Student: The target is the RibD C-terminal domain protein from Acholeplasma: MGKVILYLAMSLDGYIADAKGNYAFLEHYSDPEVYNYQAFLDNLGTVIMGRKSFDQLKDLKETWEFDGFKTYVYSRHYHEATENIVFTNEDPKELIKRIKQESDKDIWLFGGSEIIDLFVKSHAVDEYWLYYVAEVLASGIPLFKTPVLDEMVVHSVKQYGNIVEIKLKPKKQL

The starting binder is an antibody Fv: VH: EVQLQESGPSLVKPSQTLSLTCSVTGVSNTVAQWNWIRKFPGNKFEYMGYIFLYFKRLYNPSLKSRISFTRDTSKNQFYLKLNSVTTEDTATYYCAIHQGIIWGAGTTVTVSS VL: DVVMTQSPVSLPVSLGDQASISCRSSQSLLNSNGIHYLHWFLQKPGQSPKLLIYKASNRLSGVPDRFSGSGSGTDFTFKISRVEAEDLGVYFCFQSLNGLITFGGGTKLEIK

This is the structural model for those sequences.
């Protein structure tokens, strides 16, 4: 069964971007050999993102960086869908339920911060794949905007030079 | 309007590291996929790989032990390093975005003693 | 790796002729979304590669309608309905289905 995966990197102190929305602090860290992006993509069927992230990626009219994947873009306003891009404002749990009925492939919760917050609040994230770099920003855009009181289960922790990989799952509600 | 320009040495000695820079205007490279491609004498193209957000990279397996990509979004620059070069690495090197939809002008690198 | 085979290697034409170039892949380029990830670009001497056709049959914005692409599965064709002097150069196909892009060997379009 497909999983909703939040897959991203951040500063040691929990920021996914600096205050200006830039990722420069990540860029002087080497690619850890444990990272197998192609294997992740091979099992991926769907990408979910906010409108701001979509607009940044869709700079060129005839291209789409996630071409080959069904993409859901959260927007408050209706926009005409294309064959692979659907605009939505539906509840995260309802969307995920429908996607999982249509496909067994994984779902990438891409970002940005508002959509991450929406899905986390809705308890719609199945796995957290977090990569911490040894950098302290002291300010910026945090991964978590609202407290999430659900207990997390740590499934793995690995060190790759100055990068720490932590994989987490929320504990099931009982 | 998106424009890409490669820069670096035109001559590198065998066993050294080749370092190239791609400079870009007209798009934020924060979320774009940045590619390196090279063209050997005889019109043979080879895809070297890409870099994307959050350490996401693809390296051509034939180059994986020798190649690395980095970028600096504050400068809108994307970098290639290729270690331990031989004369077989003599080629014109191109940067490209969006899987080869927009290409740079290319820079020719000769590996020779 | 997906092997891309172009033919012919050289295609001499007279201006105003139709030109046709074949590209064959060692495996299907069809994605489960129904799209073929086969593309065509032109490189003129001393110039950057220029994408012309993407996803088998779509012209990039600004590409003249005399250029067209077709095909499915493993067999693809690029056509120029009436060759003009500005069309001369080397045409390449390439595939992007699985992330590791591979290229055809090129077809040189030249005057008879």
């Amino acid at each position: 069964m497909g999983k909703v995966i939040l897959y991203l990197a951040m500063s040691l102190d929990g920021y996914i971007a600096d205050a200006k929305g830039n990722y420069a602090f990540l860029e002087h860290y080497s690619d850890p050999e444990v990272y197998n992006y192609q294997a992740f993509l091979d099992n991926l069927g769907t990408v979910i993102m906010g409108r701001k992230s979509f607009d940044q990626l869709k700079d060129l009219k005839e291209t789409w960086e996630f071409d080959g994947f069904k993409t859901y873009v959260y927007s408050r306003h209706y926009h005409e869908a294309t064959e692979n891009i659907v605009f939505t404002n539906e509840d995260p749990k309802e969307l995920i339920k429908r996607i999982k009925q249509e496909s067994d492939k994984d779902i990438w919760l891409f970002g940005g911060s508002e959509i991450i917050d929406l899905f986390v609040k809705s308890h719609a994230v199945d796995e957290y794949w977090l990569y911490y770099v040894a950098e302290v920003l002291a300010s910026g855009i945090p991964l978590f905007k609202t407290p999430v009181l659900d207990e997390m289960v740590v499934h793995s922790v690995k060190q790759y030079g100055n990068i720490v990989e932590i994989k987490l799952k929320p504990k099931k509600q009982l | 309007e998106v424009q890409l320009q490669e820069s670096g040495p035109s001559l590198v000695k065998p066993s050294q590291t080749l370092s190239l820079t791609c400079s870009v205007t007209g798009v934020s490279n924060t979320v774009a996929q940045w590619n390196w491609i090279r063209k050997f004498p005889g019109n043979k193209f080879e895809y070297m790989g890409y870099i994307f957000l959050y350490f996401k990279r693809l390296y051509n397996p034939s180059l994986k032990s020798r190649i690395s990509f980095t970028r600096d979004t504050s400068k809108n620059q994307f970098y290639l390093k290729l270690n331990s070069v031989t004369t077989e690495d003599t080629a014109t090197y191109y940067c490209a975005i969006h899987q080869g939809i927009i290409w740079g002008a290319g820079t020719t690198v000769t590996v020779s003693s | 790796d997906v092997v891309m085979t172009q033919s012919p290697v050289s295609l001499p034409v007279s201006l105003g002729d139709q030109a046709s170039i074949s590209c064959r892949s060692s495996q299907s380029l069809l994605n489960s979304n129904g799209i073929h990830y086969l593309h065509w670009f032109l490189q003129k001497p001393g110039q950057s590669p220029k994408l012309l056709i993407y996803k088998a049959s779509n012209r990039l914005s600004g590409v003249p309608d005399r250029f067209s692409g077709s095909g499915s599965g493993t067999d693809f064709t690029f056509k120029i309905s009436r060759v003009e002097a500005e069309d001369l150069g080397v045409y390449f196909c390439f595939q992007s289905l699985n992330g590791l892009i591979t290229f055809g060997g090129g077809t040189k379009l030249e005057i008879k």

How does it sit?

Tutor: All structures and binding effects here are inferred by computation, not observed. Numbering is sequential along each chain, and residues with no chain label are the target's.

Heavy-chain CDR-H2 lies against a largely hydrophobic surface including A9, Y23, L26, Y37 and F110. CDR-H1 and CDR-H3 meet at E65, heavy-chain R71 pairs with E27, and the light chain reaches E62 and D67.

Student: Round 1 combines heavy-chain Y59S + H98Q with light-chain K55Y. What do the original residues do?

Tutor: Heavy-chain Y59 has no lasting contact, heavy-chain H98 touches L60 and T63 and hydrogen-bonds to E65, and light-chain K55 forms a salt bridge with D67. The combination is predicted to diminish binding and cannot be placed reliably. Losing either polar interaction could be responsible.

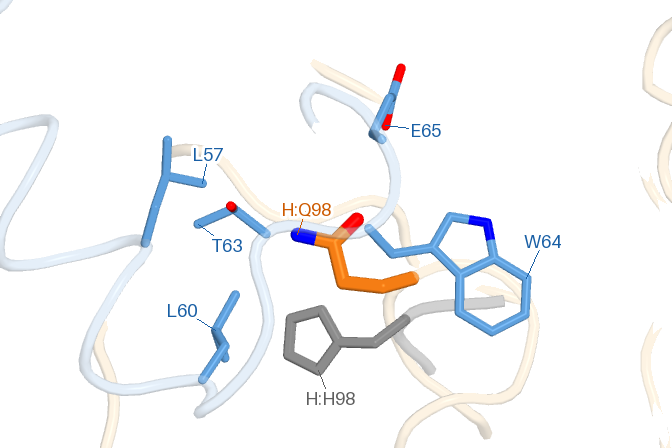
Heavy-chain H98Q near L60, T63 and E65, with the old side chain gray, the new orange and target residues blue. The close-ups each come from a single predicted structure, whose polar contacts are dashed; a bond that most other predictions lack is treated as absent in the text.

Student: Round 2 is light-chain S61Y, where the serine only grazes E62. What happens?

Tutor: It is inferior by the score, with an uncertain pose. So faint a contact explains little, though tyrosine may be too bulky here.

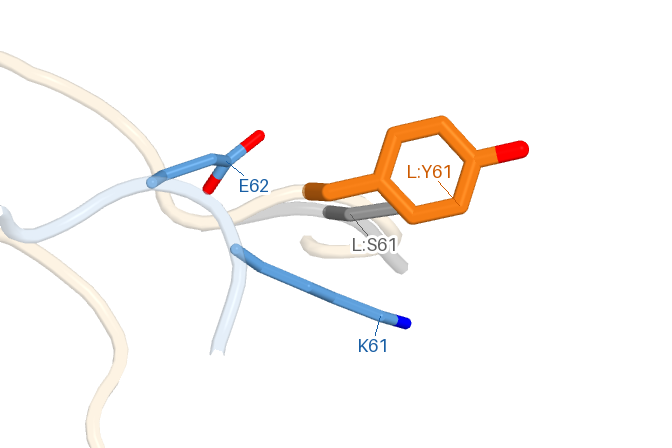
Light-chain S61Y beside K61 and E62.

Student: And round 3, heavy-chain L53K? That CDR-H2 leucine rests against Y23 and F110.

Tutor: It is predicted to be harmful, and no dependable pose emerges. A long, positively charged side chain may fit poorly beside those rings.

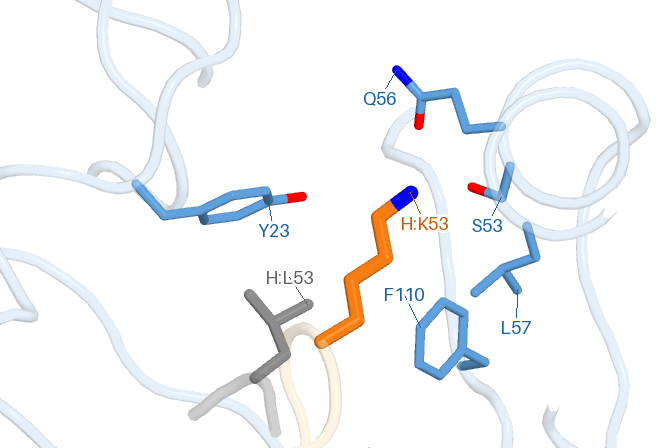
Heavy-chain L53K overlaid on the earlier pose, near Y23 and F110.

Student: Round 4, light-chain K55N, replaces the CDR-L2 lysine paired with D67.

Tutor: That is a predicted loss, with no settled placement. Asparagine is shorter and neutral, so the missing salt bridge is the likely cause.

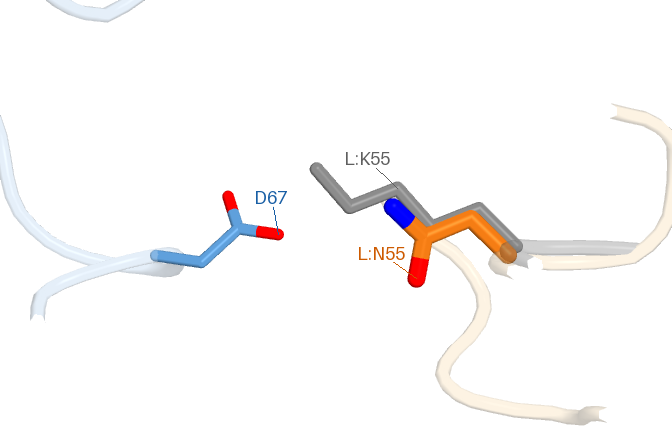
Light-chain K55N overlaid on the earlier pose, beside D67.

Student: What about heavy-chain Y54N in round 5? This CDR-H2 tyrosine contacts L8, A9, Y23 and L26.

Tutor: It is predicted to diminish binding, and the pose is unreliable. A small polar side chain probably cannot cover that hydrophobic patch.

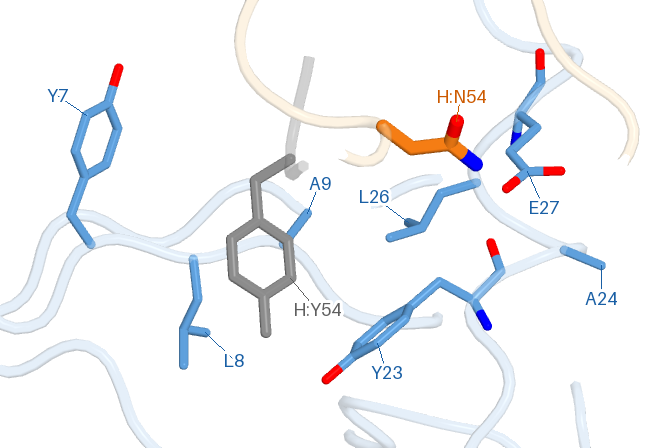
Heavy-chain Y54N overlaid on the earlier pose, among L8, A9, Y23 and L26.

Student: Round 6 is heavy-chain L53G, again at the leucine touching Y23 and F110.

Tutor: It is inferior by the score, without a trustworthy pose. Glycine offers those rings no side chain and may loosen the loop. The starting design remains the baseline.

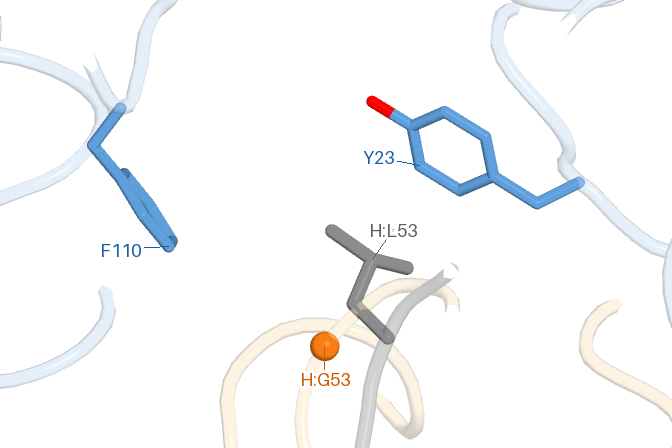
Heavy-chain L53G beside Y23 and F110.

Student: Round 7 makes heavy-chain Q33R in CDR-H1, where the glutamine's backbone hydrogen-bonds to E65. How does it fare?

Tutor: It is predicted to boost binding greatly and becomes the baseline. Arginine keeps the backbone bond, lies along E65 and forms a salt bridge with it, while heavy-chain F52 also gains contact with E65. Giving that acid a long, positive partner probably explains the gain.

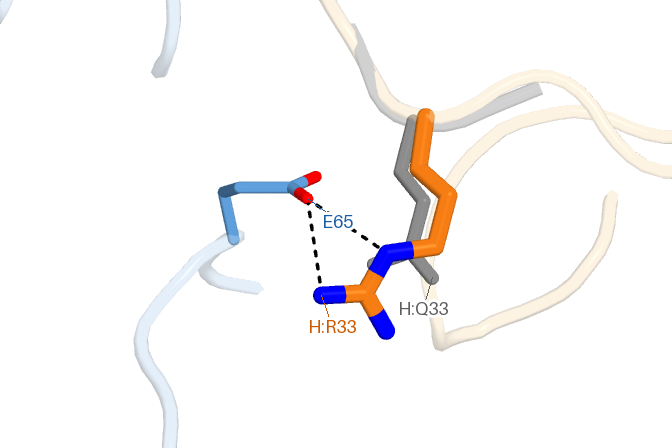
Heavy-chain Q33R beside E65.

Student: In round 8, heavy-chain Q99N shortens a CDR-H3 residue that brushes W64 and E65.

Tutor: It is predicted to be harmless, but no better, so the baseline stays. Asparagine makes no persistent contact, suggesting that those light touches contribute little.

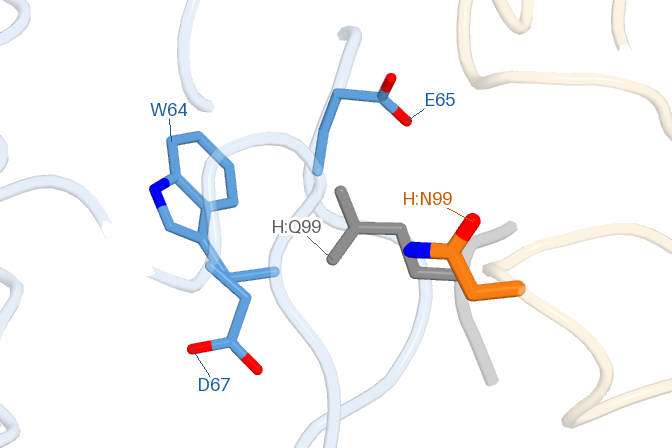
Heavy-chain Q99N near W64, E65 and D67.

Student: Round 9 is heavy-chain Y54M. How does methionine compare with the tyrosine on L8, A9, Y23 and L26?

Tutor: It gives a predicted loss. Methionine retains A9 and L26, but the pose shifts, and heavy-chain R33 no longer lies snugly against E65. Together with the asparagine result, this suggests that the patch prefers tyrosine's broad ring.

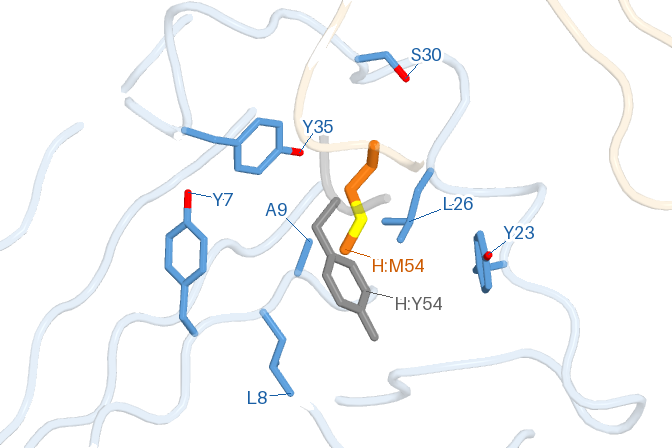
Heavy-chain Y54M among L8, A9, Y23 and L26.

Student: Round 10 joins heavy-chain R33K + L53K with light-chain Y54N. The arginine pairs with E65, the leucine touches Y23, and the framework tyrosine meets E62.

Tutor: This is far inferior by the score, with no reliable placement. Heavy-chain L53K is already unfavorable alone, so we cannot tell whether lysine could replace the arginine.

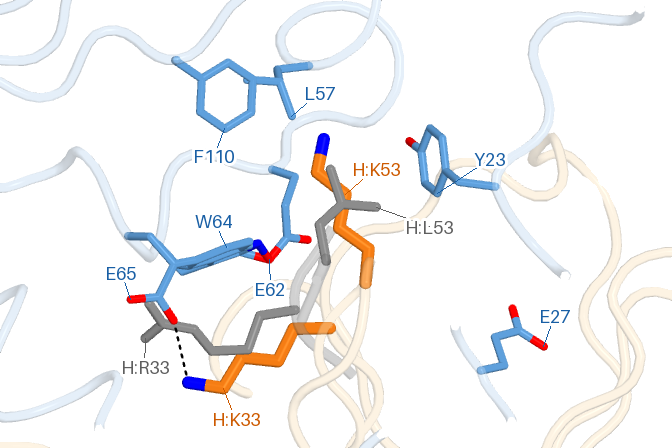
Heavy-chain R33K + L53K near Y23, E65 and F110.

Student: Round 11 tries heavy-chain L53D, at the leucine now resting on Y23.

Tutor: It is predicted to be helpful and joins heavy-chain Q33R in the baseline. Aspartate touches F110, while heavy-chain Y54 loses A9 and heavy-chain F55 loses L26 and V133. These contacts do not explain why aspartate is favored when lysine and glycine, tried in earlier backgrounds, are not. The position evidently need not be hydrophobic.

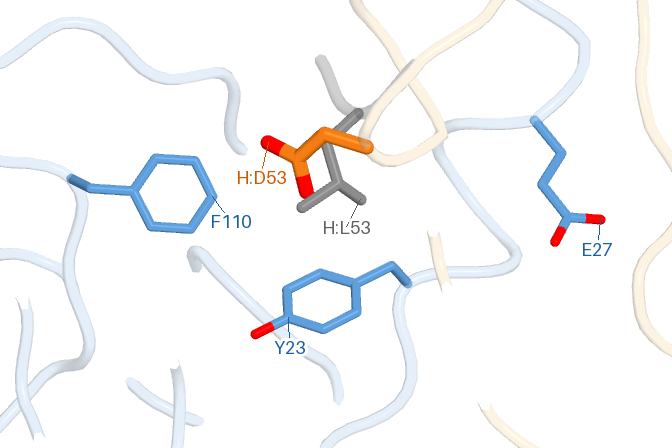
Heavy-chain L53D near Y23, E27 and F110.

Student: Round 12 combines heavy-chain V31L with light-chain Y37F + G99T. The valine touches L57, the tyrosine hydrogen-bonds to D67 and the G68 backbone, and the glycine skims Q38.

Tutor: The set is predicted to be harmful. Leucine adds Q56 and threonine hydrogen-bonds to Q38, but phenylalanine merely leans on D67. Losing the tyrosine's hydrogen bonds may outweigh the additions, though no mutation is isolated.

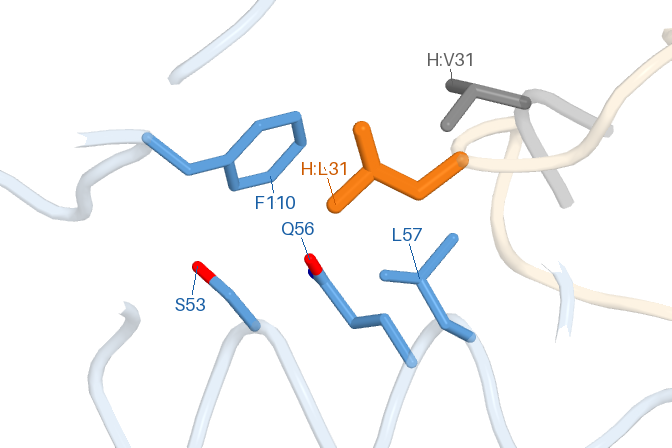
Heavy-chain V31L near Q56, L57 and F110.

Student: What of heavy-chain R33H + Y54W + Y59W in round 13? In that order, the old residues pair with E65, touch Y23 and E27, and rest on P32.

Tutor: That is a large predicted loss, and the pose is undetermined. Histidine is shorter than arginine and mostly neutral, so it probably forfeits the salt bridge. Either tryptophan could also crowd the interface.

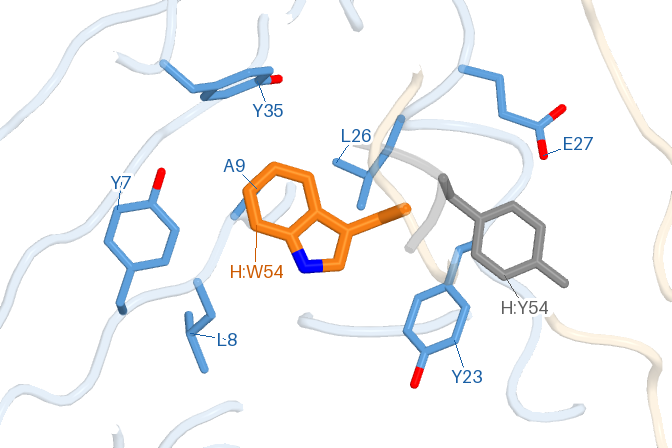
Heavy-chain Y54W near A9, Y23, L26 and E27.

Student: Round 14 is heavy-chain Y50D + F55D with light-chain G99L. The tyrosine meets target Y37, the phenylalanine contacts A9, Y35, Y131 and I163, and the glycine just reaches Q38.

Tutor: It is inferior by the score. Heavy-chain D50 has no stable contact, heavy-chain D55 hydrogen-bonds to the A9 backbone, and heavy-chain R33 loses hydrogen bonds with E65. Light-chain L99 reaches Y37, Q38 and L41 on the target, which perhaps cannot offset trading aromatic rings for charges on a hydrophobic surface.

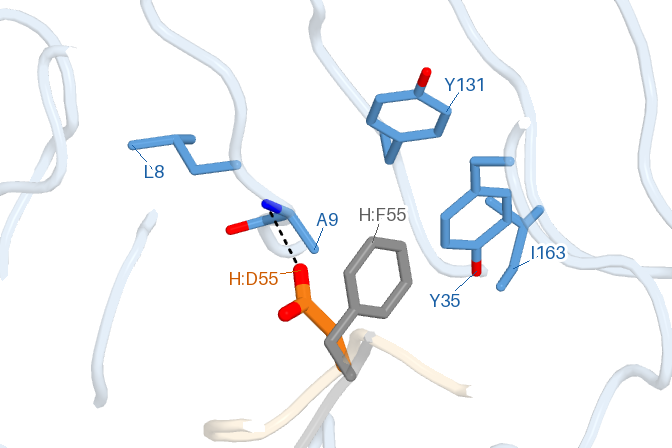
Heavy-chain F55D near A9, Y35, Y131 and I163.

Student: Round 15 makes light-chain L60F, at a CDR-L2 leucine with no consistent contact in this baseline.

Tutor: Predicted binding is about unchanged, so it is not kept. The ring reaches E62 while heavy-chain H98 loses D59, possibly an even trade.

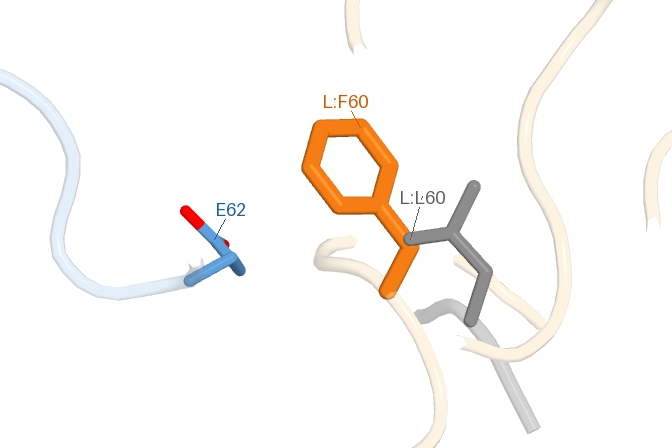
Light-chain L60F beside E62.

Student: And round 16, heavy-chain I101V? That CDR-H3 isoleucine sits against T63.

Tutor: It is roughly level by the score, and the baseline stands. Valine touches target L60 instead, suggesting that either branched side chain is tolerated.

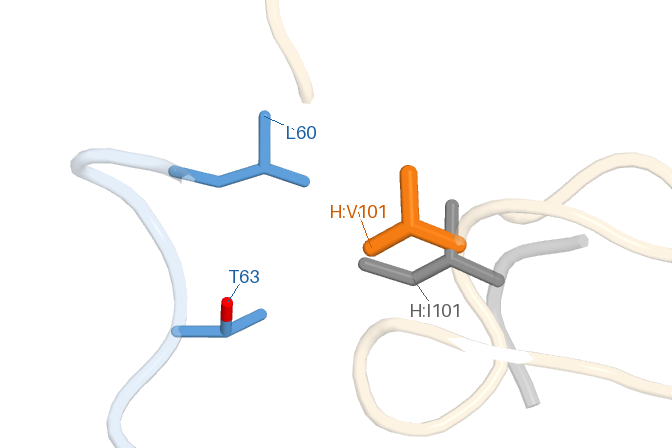
Heavy-chain I101V near target L60 and T63.

Student: Round 17 is heavy-chain V31L + K56G + L58V. The valine touches L57, the lysine lies against target Y7, Y37 and W108, and the leucine meets Q38.

Tutor: It is superior by the score and becomes the baseline. The pose shifts. Heavy-chain L31 spans Q56, L57 and F110, heavy-chain G56 only grazes target Y37, and heavy-chain V58 contacts that ring and Q38. Heavy-chain D53 gains a hydrogen bond to Y23, while heavy-chain F55 leaves A9, Y131 and I163. Glycine may let CDR-H2 resettle, but no single mutation can take the credit, and heavy-chain V31L also appears in round 12's predicted loss.

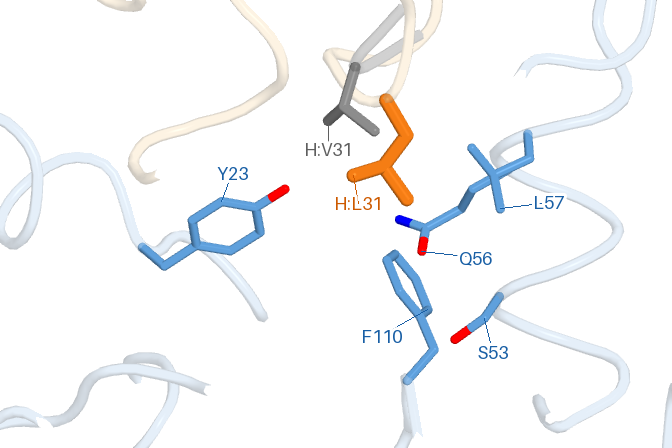
Heavy-chain V31L near Y23, Q56, L57 and F110.

Student: Which design is best overall?

Tutor: The one carrying heavy-chain V31L + Q33R + L53D + K56G + L58V, far superior to the start by the score, with a confidently predicted interface: VH: EVQLQESGPSLVKPSQTLSLTCSVTGVSNTLARWNWIRKFPGNKFEYMGYIFDYFGRVYNPSLKSRISFTRDTSKNQFYLKLNSVTTEDTATYYCAIHQGIIWGAGTTVTVSS VL: DVVMTQSPVSLPVSLGDQASISCRSSQSLLNSNGIHYLHWFLQKPGQSPKLLIYKASNRLSGVPDRFSGSGSGTDFTFKISRVEAEDLGVYFCFQSLNGLITFGGGTKLEIK

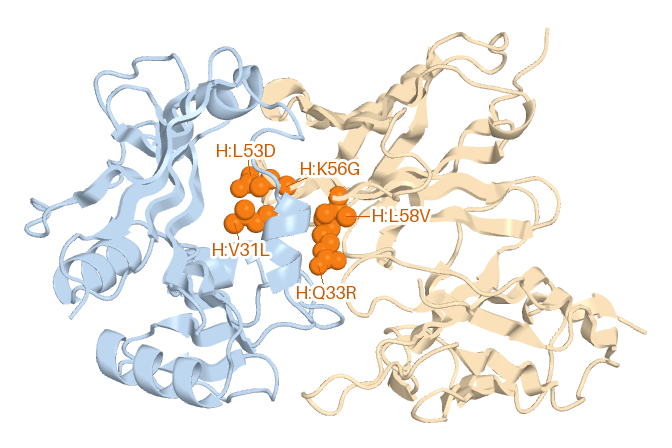
The final complex, with the target pale blue, the binder pale orange and mutated side chains as orange spheres.

Student: So what does this target want from a binder?

Tutor: The predictions favor positive or hydrogen-bonding partners for its acids, most clearly heavy-chain R33 at E65. They also support keeping light-chain K55 at D67. The best design retains heavy-chain H98 at E65, heavy-chain R71 at E27 and light-chain Y37 at D67, although none is tested alone.

On the hydrophobic surface, they favor an aromatic CDR-H2, particularly heavy-chain Y54, alongside heavy-chain Y50, F52 and F55. Aspartate is preferred at heavy-chain position 53 despite nearby E27, and heavy-chain L31, G56 and V58 are favored as a set.

They argue against lysine or glycine at heavy-chain position 53, tyrosine at light-chain position 61, stripping rings from CDR-H2, and removing the partners of E65 and D67.